Redesigning a nanobody against yeast PCF11

The surface of Saccharomyces cerevisiae PCF11 covered by this nanobody was mostly helical, with exposed isoleucines and a proline lying among polar and charged side chains. No binder here was made or tested, and all structures and binding effects were predicted.

Target sequence: MDHDTEVIVKDFNSILEELTFNSRPIITTLTKLAEENISCAQYFVDAIESRIEKCMPKQKLYAFYALDSICKNVGSPYTIYFSRNLFNLYKRTYLLVDNTTRTKLINMFKLWLNPNDTGLPLFEGSALEKIEQFLIKASAAALE

Starting nanobody: EVQLVESGGGLVQAGGSLRLSCVASGIPISSMFLAWYRQPPGNERDWVATIIKGKATYADSVKGRFTVSRDNAKNTLYLQMNSLEPEDTATYYCWDIRRGIWGQGTLVTVSS

Structure prediction before any mutation:
């Protein structure tokens, strides 16, 4: 990784660490950095995935909002790169968070299936199918 | 108590320039995460620019025309607005991202 890339990725991570509440300016800043620095896309995806896994349960949703914003507003290659681990990240997060947060994750997932602009799903279909089947099973287990 | 006070708004002709100020009190501006927003007449507040840990980012509509800077000695954030257009007419607000504190706003009117 060259020096310019290291600085950009360090700045992205530093700003991502400040996403401890639902902050539109922080999410917009992260989204603009992602848009302006496509050559760093895999590093930014890794940063957000690491944040989702390592941050406190009540902050995980905000990192998902950053993922959502980048994928909706920038698109490729982020939609492709995030699709690779999306199911595992979503499932692990869902299992760790409270019911209020789970409801918001479900609502975000529903929007991924049926985006307003194109009629195409936001992410690769196999990832979305896995999430859907997981949620069906999770709902059936809660009824027992 | 943290406070933000904007100033420097006024009437300017299209193509002109204007510099807005946001004076912070209560804490050093160097420790703040700040954004500029604007509210055009009859519309919602729109994001203009953000400065977080020295990194400035801009809305597409103002990129290349607007510049954010800070003067730590004066505890002041600036918005330099060049090549102003009538669509830039709005009340401009400075916003403390971490504390959720808004300034009172300063009106910018760009005439054709």
């Amino acid at each position: 990784m060259d020096h310019d890339t290291e600085v950009i990725v360090k700045d992205f991570n530093s700003i991502l660490e400040e996403l401890t509440f639902n902050s539109r300016p922080i999410i917009t800043t992260l989204t603009k950095l992602a848009e302006e620095n496509i050559s760093c896309a895999q590093y930014f995806v890794d940063a957000i995935e690491s944040r989702i896994e390592k941050c406190m349960p009540k902050q995980k949703l905000y990192a998902f909002y950053a993922l959502d914003s980048i994928c909706k507003n920038v698109g490729s290659p982020y939609t492709i790169y995030f699709s690779r681990n999306l199911f595992n990240l979503y499932k692990r997060t869902y299992l760790l968070v409270d019911n209020t947060t789970r409801t918001k994750l479900i609502n975000m997932f529903k929007l991924w299936l049926n985006p307003n602009d194109t009629g195409l799903p936001l992410f690769e279909g196999s990832a979305l199918e896995k999430i859907e089947q997981f949620l069906i099973k999770a709902s059936a287990a809660a009824l027992e | 108590e943290v406070q933000l006070v904007e100033s420097g708004g006024g009437l300017v002709q299209a193509g002109g320039s204007l510099r807005l100020s946001c004076v912070a009190s209560g804490i050093p501006i160097s420790s703040m995460f700040l954004a500029w927003y604007r509210q055009p007449p009859g519309n919602e507040r729109d994001w203009v620019a953000t400065i977080i840990k020295g990194k400035a980012t801009y809305a597409d509509s103002v990129k290349g025309r607007f510049t954010v800077s800070r003067d730590n000695a004066k505890n002041t954030l600036y918005l330099q607005m060049n090549s102003l257009e009538p669509e830039d007419t709005a009340t401009y607000y400075c916003w403390d991202i971490r504390r959720g504190i808004w300034g009172q706003g300063t009106l910018v009117t760009v005439s054709s």

Residues were numbered sequentially along each chain, not by an antibody scheme. Each design was built on, and compared with, the best so far, called the parent. All changes were in the binder.

The first design made I52V in CDR2, where isoleucine lay against target I15 and I26. Our model estimated that this greatly diminished binding. No reliable pose emerged, suggesting that valine, a carbon shorter, left this hydrophobic patch poorly filled.

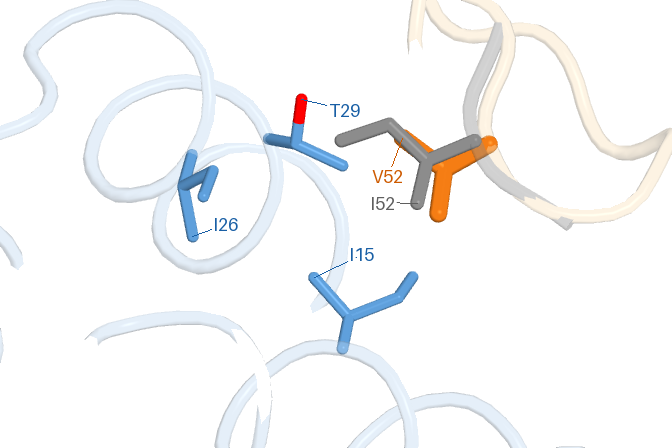
I52V overlaid on the parent's pose near target I15, I26 and T29, with the old side chain gray, the new one orange and the target blue. Only one of the repeated predictions is pictured each time, with dashes for its possible hydrogen bonds; the text follows the consensus of the predictions, so the two can differ.

The next design combined K53Y and A56I in CDR2 with I97V in CDR3. K53 had hydrogen-bonded to target S14 and formed a salt bridge with E18, A56 had no steady contact, and I97 touched target P25 and I26. Following these changes, the binder was predicted to bind far more strongly, and it became the parent. Y53 kept the hydrogen bond and lay across target D11, S14 and I15, the I56 backbone hydrogen-bonded to target K32, and V97 kept the old contacts. Binder F33, A35 and W47 gained packing, while D60 lost its salt bridge to target K32. Broader packing may have outweighed the lost charge pairs, though no change was tested alone.

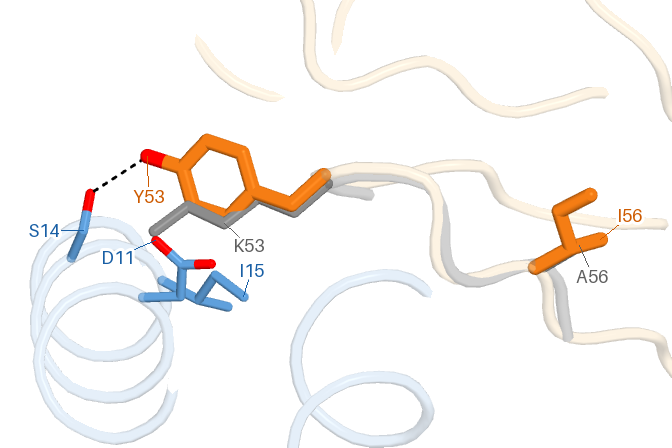
K53Y and A56I near target D11, S14 and I15, with the old binder overlaid on the new pose.

R98K altered a CDR3 arginine that packed and formed a salt bridge with target E18. There was reason to expect much weaker binding. The model found no convincing pose. Lysine kept the charge, so this parent may have depended on arginine's longer reach or broader hydrogen bonding.

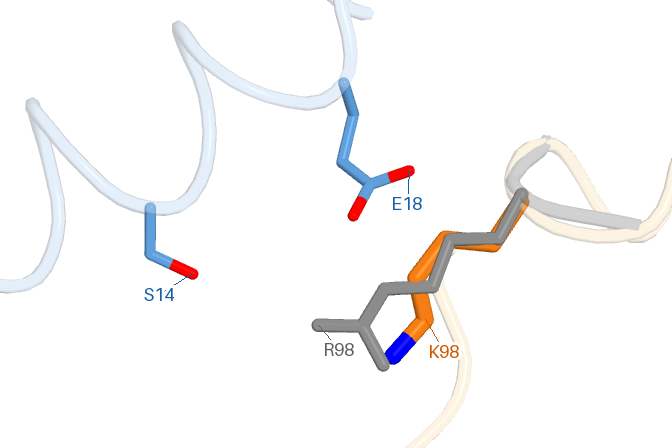
R98K overlaid on the parent's pose near target S14 and E18.

F33Y added a hydroxyl to a CDR1 ring resting on target I15 and E18. This binder was a far weaker predicted hit than the parent. Its placement was uncertain, perhaps because the hydroxyl found neither room nor a partner.

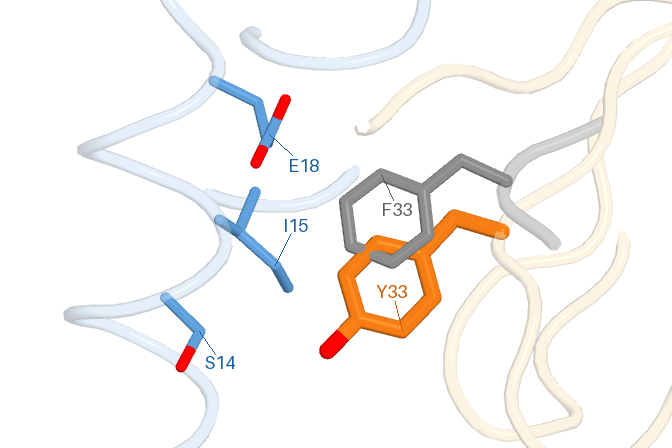
F33Y near target S14, I15 and E18.

T50L and K55L in CDR2 came with W95M in CDR3. T50 had touched target P25, W95 had touched target F21, and K55 had lain along target T29 and K32 with a salt bridge to E36. For predicted binding, the combination was strongly detrimental. L50 added target I26, but L55 reached only L33 and M95 made no steady contact. Binder F33, A35 and I52 also lost packing, so the interface probably fitted less well overall.

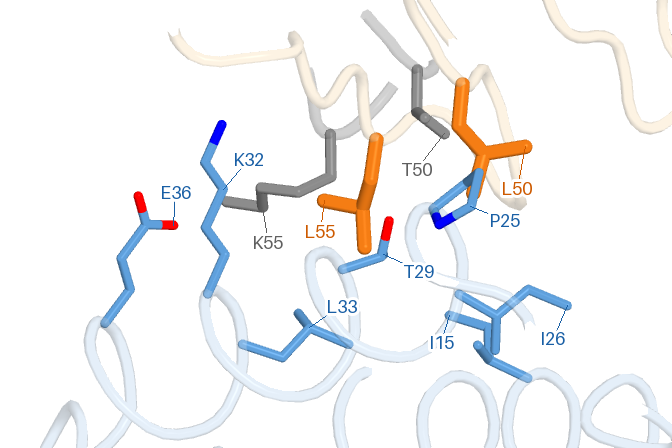
K55L and T50L near target I15, P25, I26, T29, K32, L33 and E36.

F33I replaced the ring on target I15 and E18 with a branched chain. Our model estimated a large loss of binding. I33 touched only E18, and binder Y53 traded its hydrogen bond with target S14 for one with E18 while leaving D11. Together with F33Y, this suggested a need for a flat, wholly nonpolar ring.

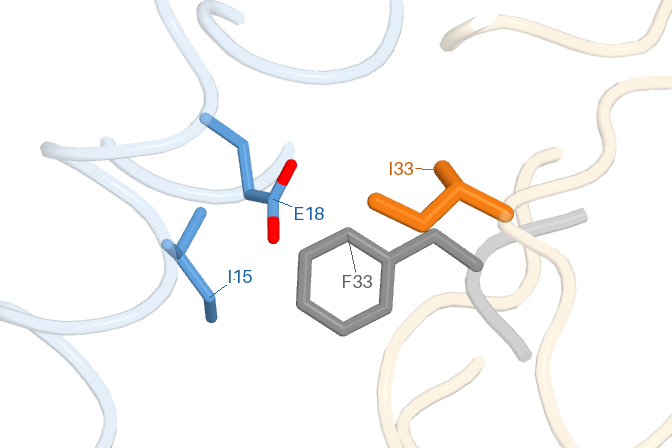
F33I near target I15 and E18.

I52L moved the branch point of a side chain that now touched target I15, I26 and T29. Following this change, the binder was expected to bind far more weakly. No dependable pose was found. Since leucine and isoleucine are the same size, shape seemed to matter as well as bulk.

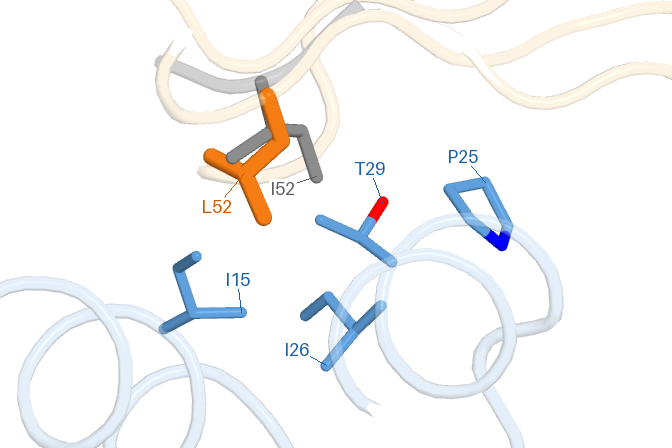
I52L overlaid on the parent's pose near target I15, P25, I26 and T29.

K55T shortened the lysine that ran past target T29 and K32 to pair with E36. There was reason to expect stronger binding, and this design became the parent. T55 still touched T29 and K32, without the salt bridge. An exposed charge pair is often worth little, and removing a flexible positive side chain beside target K32 may have helped more.

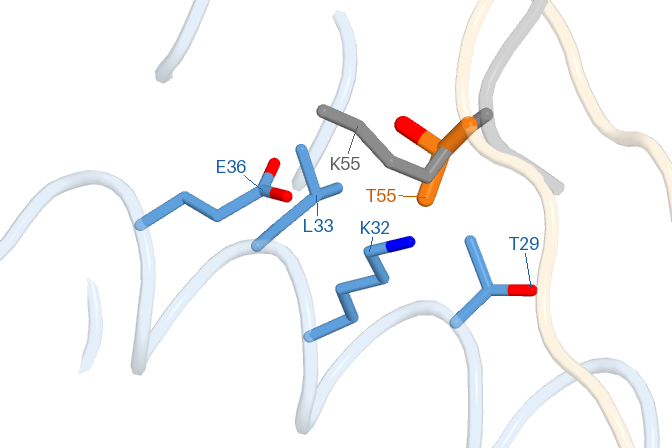
K55T near target T29, K32, L33 and E36.

I52K, Y53R and T55R put positive charges into CDR2. I52 had touched target I15 and T29, Y53 had covered D11 and I15 and hydrogen-bonded to S14, and T55 had met T29 and K32. This binder was a much weaker hit in the predictions. It had no credible pose. Burying lysine against a hydrophobic patch was a plausible cause, though the arginines may have contributed.

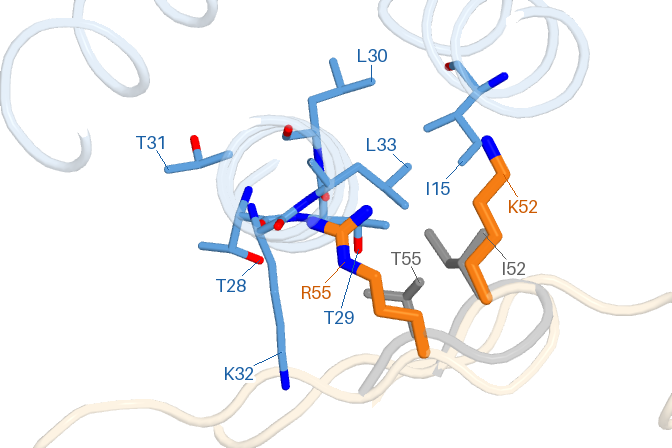
T55R and I52K overlaid on the parent's pose near target I15 and T28 through L33.

Another design joined S31E in CDR1, T55Y in CDR2, and R98K and G100Q in CDR3. S31 and G100 had no steady contacts, T55 touched target T29 and K32, and R98 now only packed against target E18. For predicted binding, the set was beneficial, and it became the parent. Y55 hydrogen-bonded to target D11 and lay against D11, I15 and L33. Q100 reached target F21, K98 stayed on E18, and E31 made no steady contact. Binder I52 regained target I26, while Y53, I56 and T57 lost hydrogen bonds. The added packing probably helped, but the credit could not be divided. R98K may have been tolerated here because the parent no longer relied on that salt bridge.

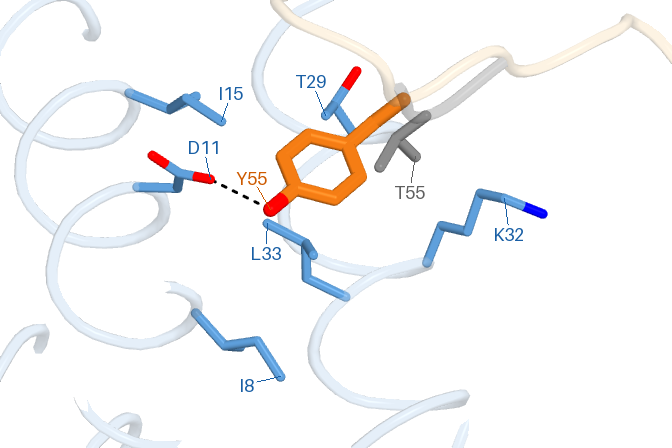
T55Y near target I8, D11, I15, T29, K32 and L33.

I56E changed a CDR2 residue that only grazed target K32. Our model estimated that binding was about unchanged, and the parent was kept. The E56 backbone hydrogen-bonded to K32, and binder T57 gained contact with target T28. No salt bridge appeared, suggesting that the side chain pointed away from the target.

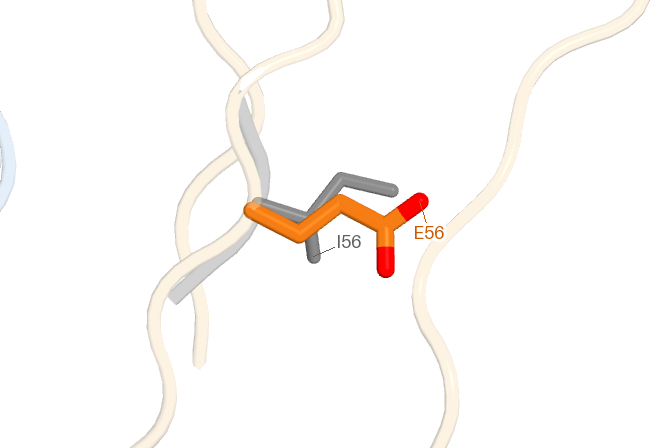
I56E, with no target residue close enough to be drawn.

Y55W, T57R and V97I enlarged side chains in CDR2 and CDR3. Y55 had contacted target D11, I15 and L33, T57 had touched K32, and V97 had rested on P25 and I26. Following these changes, modelled binding was far weaker. W55 kept the D11 hydrogen bond but exchanged I15 for target I8, R57 added target T28, and I97 kept the old contacts. Binder A35 and Y37 lost target P25, and W47 lost R24, so the extra bulk may have lifted that side of the nanobody.

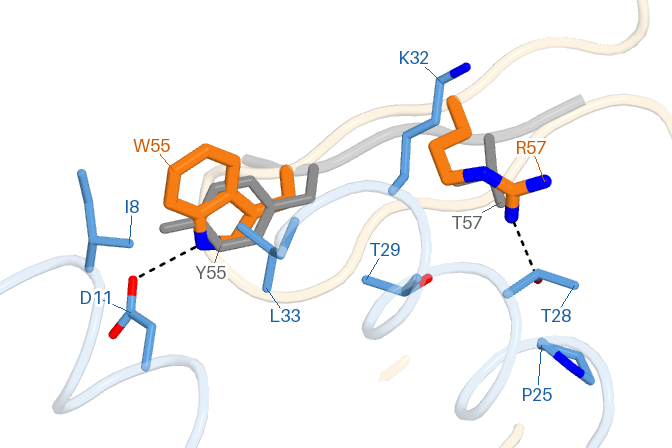
Y55W and T57R near target I8, D11, P25, T28, T29, K32 and L33.

A35S added a hydroxyl to the CDR1 alanine against target P25. There was reason to expect neither stronger nor weaker binding, so the parent stayed. S35 only brushed the proline, which suggested that this small contact contributed little.

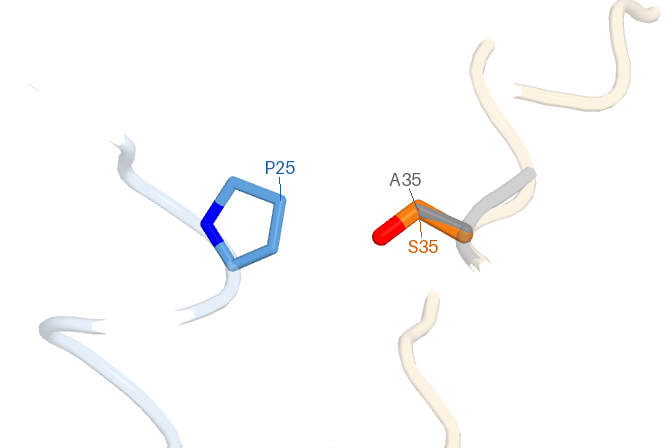
A35S beside target P25.

F33L, I52L, Y55N and V97A were then applied together. F33 had covered target I15 and E18, I52 had met I15, I26 and T29, Y55 had contacted D11, I15 and L33, and V97 had touched P25 and I26. This binder was a far weaker predicted hit than the parent. The pose shifted, L33 and N55 of the binder scarcely reached the target, L52 lost I26, and A97 had no steady contact. Too much hydrophobic packing had probably been removed.

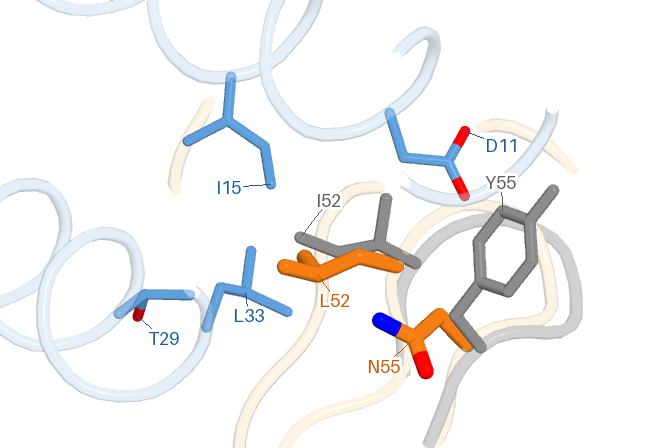
I52L and Y55N near target D11, I15, T29 and L33, with the old binder overlaid on the new pose.

I52M, Y53W and Q100Y followed. I52 had touched target I15, I26 and T29, Y53 had lain across D11, S14 and I15, and Q100 had met F21. For predicted binding, the combination was detrimental. W53 lost S14, yet M52 added target P25, and Y100 kept F21 and hydrogen-bonded to target T20. The contacts did not readily explain the decline.

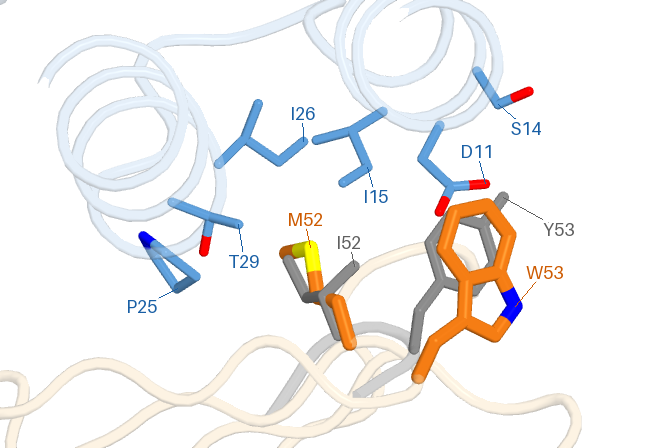
I52M and Y53W near target D11, S14, I15, P25, I26 and T29.

A35G, Y55I and V97I altered one position in each CDR. A35 had touched target P25, Y55 had contacted D11, I15 and L33, and V97 had rested on P25 and I26. Our model estimated that binding fell sharply. G35 and I97 both lost P25, and I55 lay against target T29, K32 and L33 without the D11 hydrogen bond. Binder I52 and Q100 also lost packing. Uncovering the proline and giving up tyrosine's reach may both have been costly.

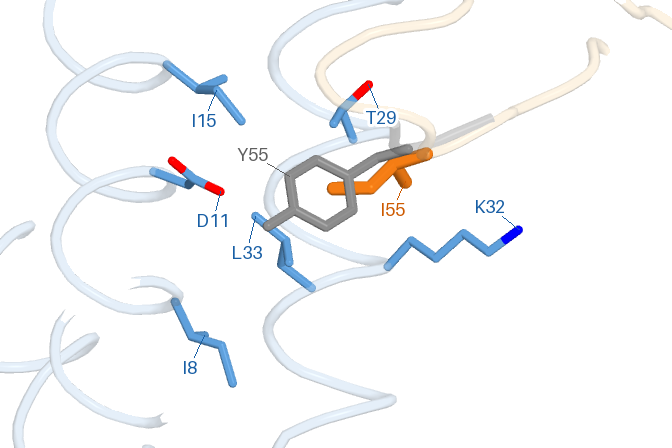
Y55I near target I8, D11, I15, T29, K32 and L33.

T50I, Y53W and T57V made CDR2 more hydrophobic. T50 had touched target P25, Y53 had covered D11, S14 and I15, and T57 had met K32. Following these changes, the binder was predicted to bind much more weakly. I50 and W53 kept their predecessors' contacts, V57 moved to target T28 and T29, and binder D46 gained a salt bridge with target R24. However, binder F33, A35 and I52 lost target I15, P25 and I26, respectively, suggesting that the larger side chains disturbed the central fit.

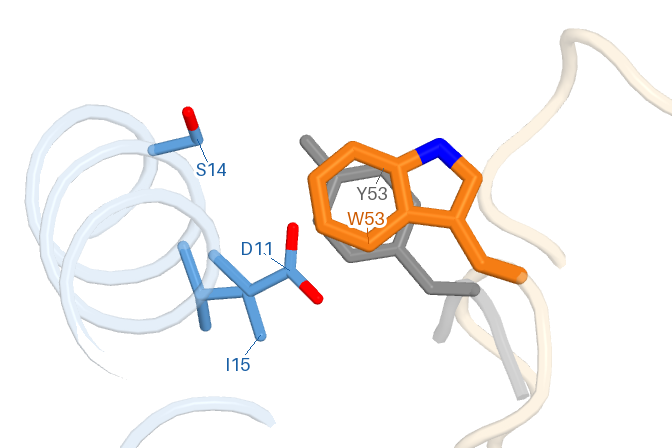
Y53W near target D11, S14 and I15.

F33I, I52V, Y53D and I56S each reduced a side chain. F33 had covered target I15 and E18, I52 had met I15, I26 and T29, Y53 had lain across D11, S14 and I15, and I56 had skimmed K32. There was reason to expect far weaker binding. I33 exchanged I15 for I26, V52 lost I26, S56 still only skimmed K32, and binder Y55 lost I15. D53 sat close to target D11, probably adding charge repulsion to changes already unfavorable alone at positions 33 and 52.

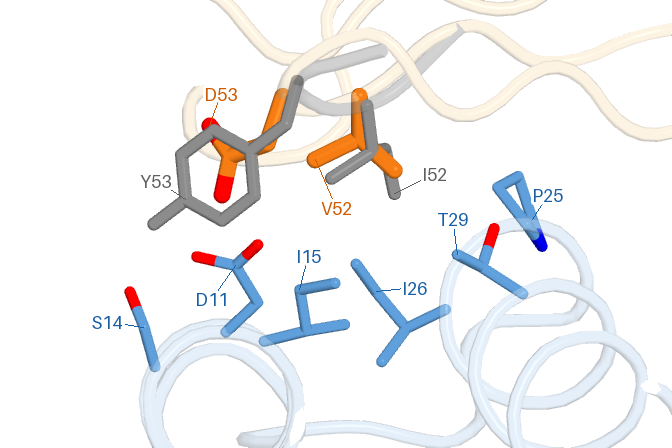
I52V and Y53D near target D11, S14, I15, P25, I26 and T29.

The best design overall carried S31E, K53Y, K55Y, A56I, I97V, R98K and G100Q. It had a confidently modelled interface and was predicted to bind far better than the starting nanobody.

Final sequence: EVQLVESGGGLVQAGGSLRLSCVASGIPISEMFLAWYRQPPGNERDWVATIIYGYITYADSVKGRFTVSRDNAKNTLYLQMNSLEPEDTATYYCWDVKRQIWGQGTLVTVSS

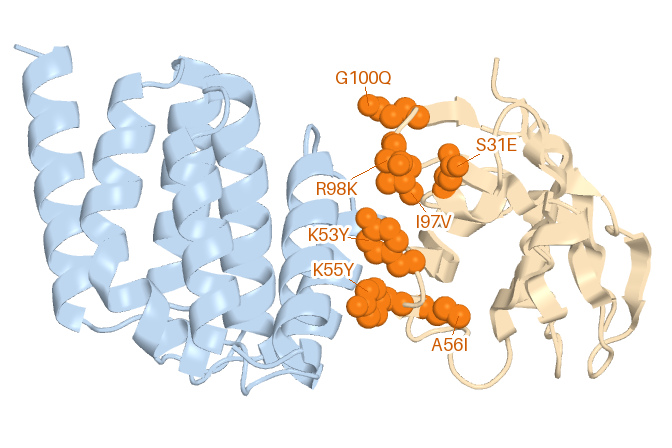
The whole final complex, with the target pale blue, the binder pale orange and side chains that differ from the start as orange spheres.

The predictions favored a close hydrophobic fit over target I15, P25 and I26. The clearest requirements were binder F33 and I52, where even conservative single changes were very costly. The best design also spread tyrosines at binder positions 53 and 55 across target D11 and I15, with Y55 hydrogen-bonding to D11, and surrounded target P25 with A35, Y37, T50 and V97. Those choices were less certain, since most were varied only in combination. Binder K98 lay against target E18, although arginine was much preferred there in an earlier parent, and Q100 reached target F21. Position 56 accepted glutamate, and position 35 accepted serine.

The predictions disfavored designs that put charge into the hydrophobic center, placed an acid beside target D11, or shrank the central side chains. Adding bulk while dislodging neighboring contacts also fared poorly. Salt bridges at the rim could be given up, whereas snug packing on the target's hydrophobic patch appeared worth protecting.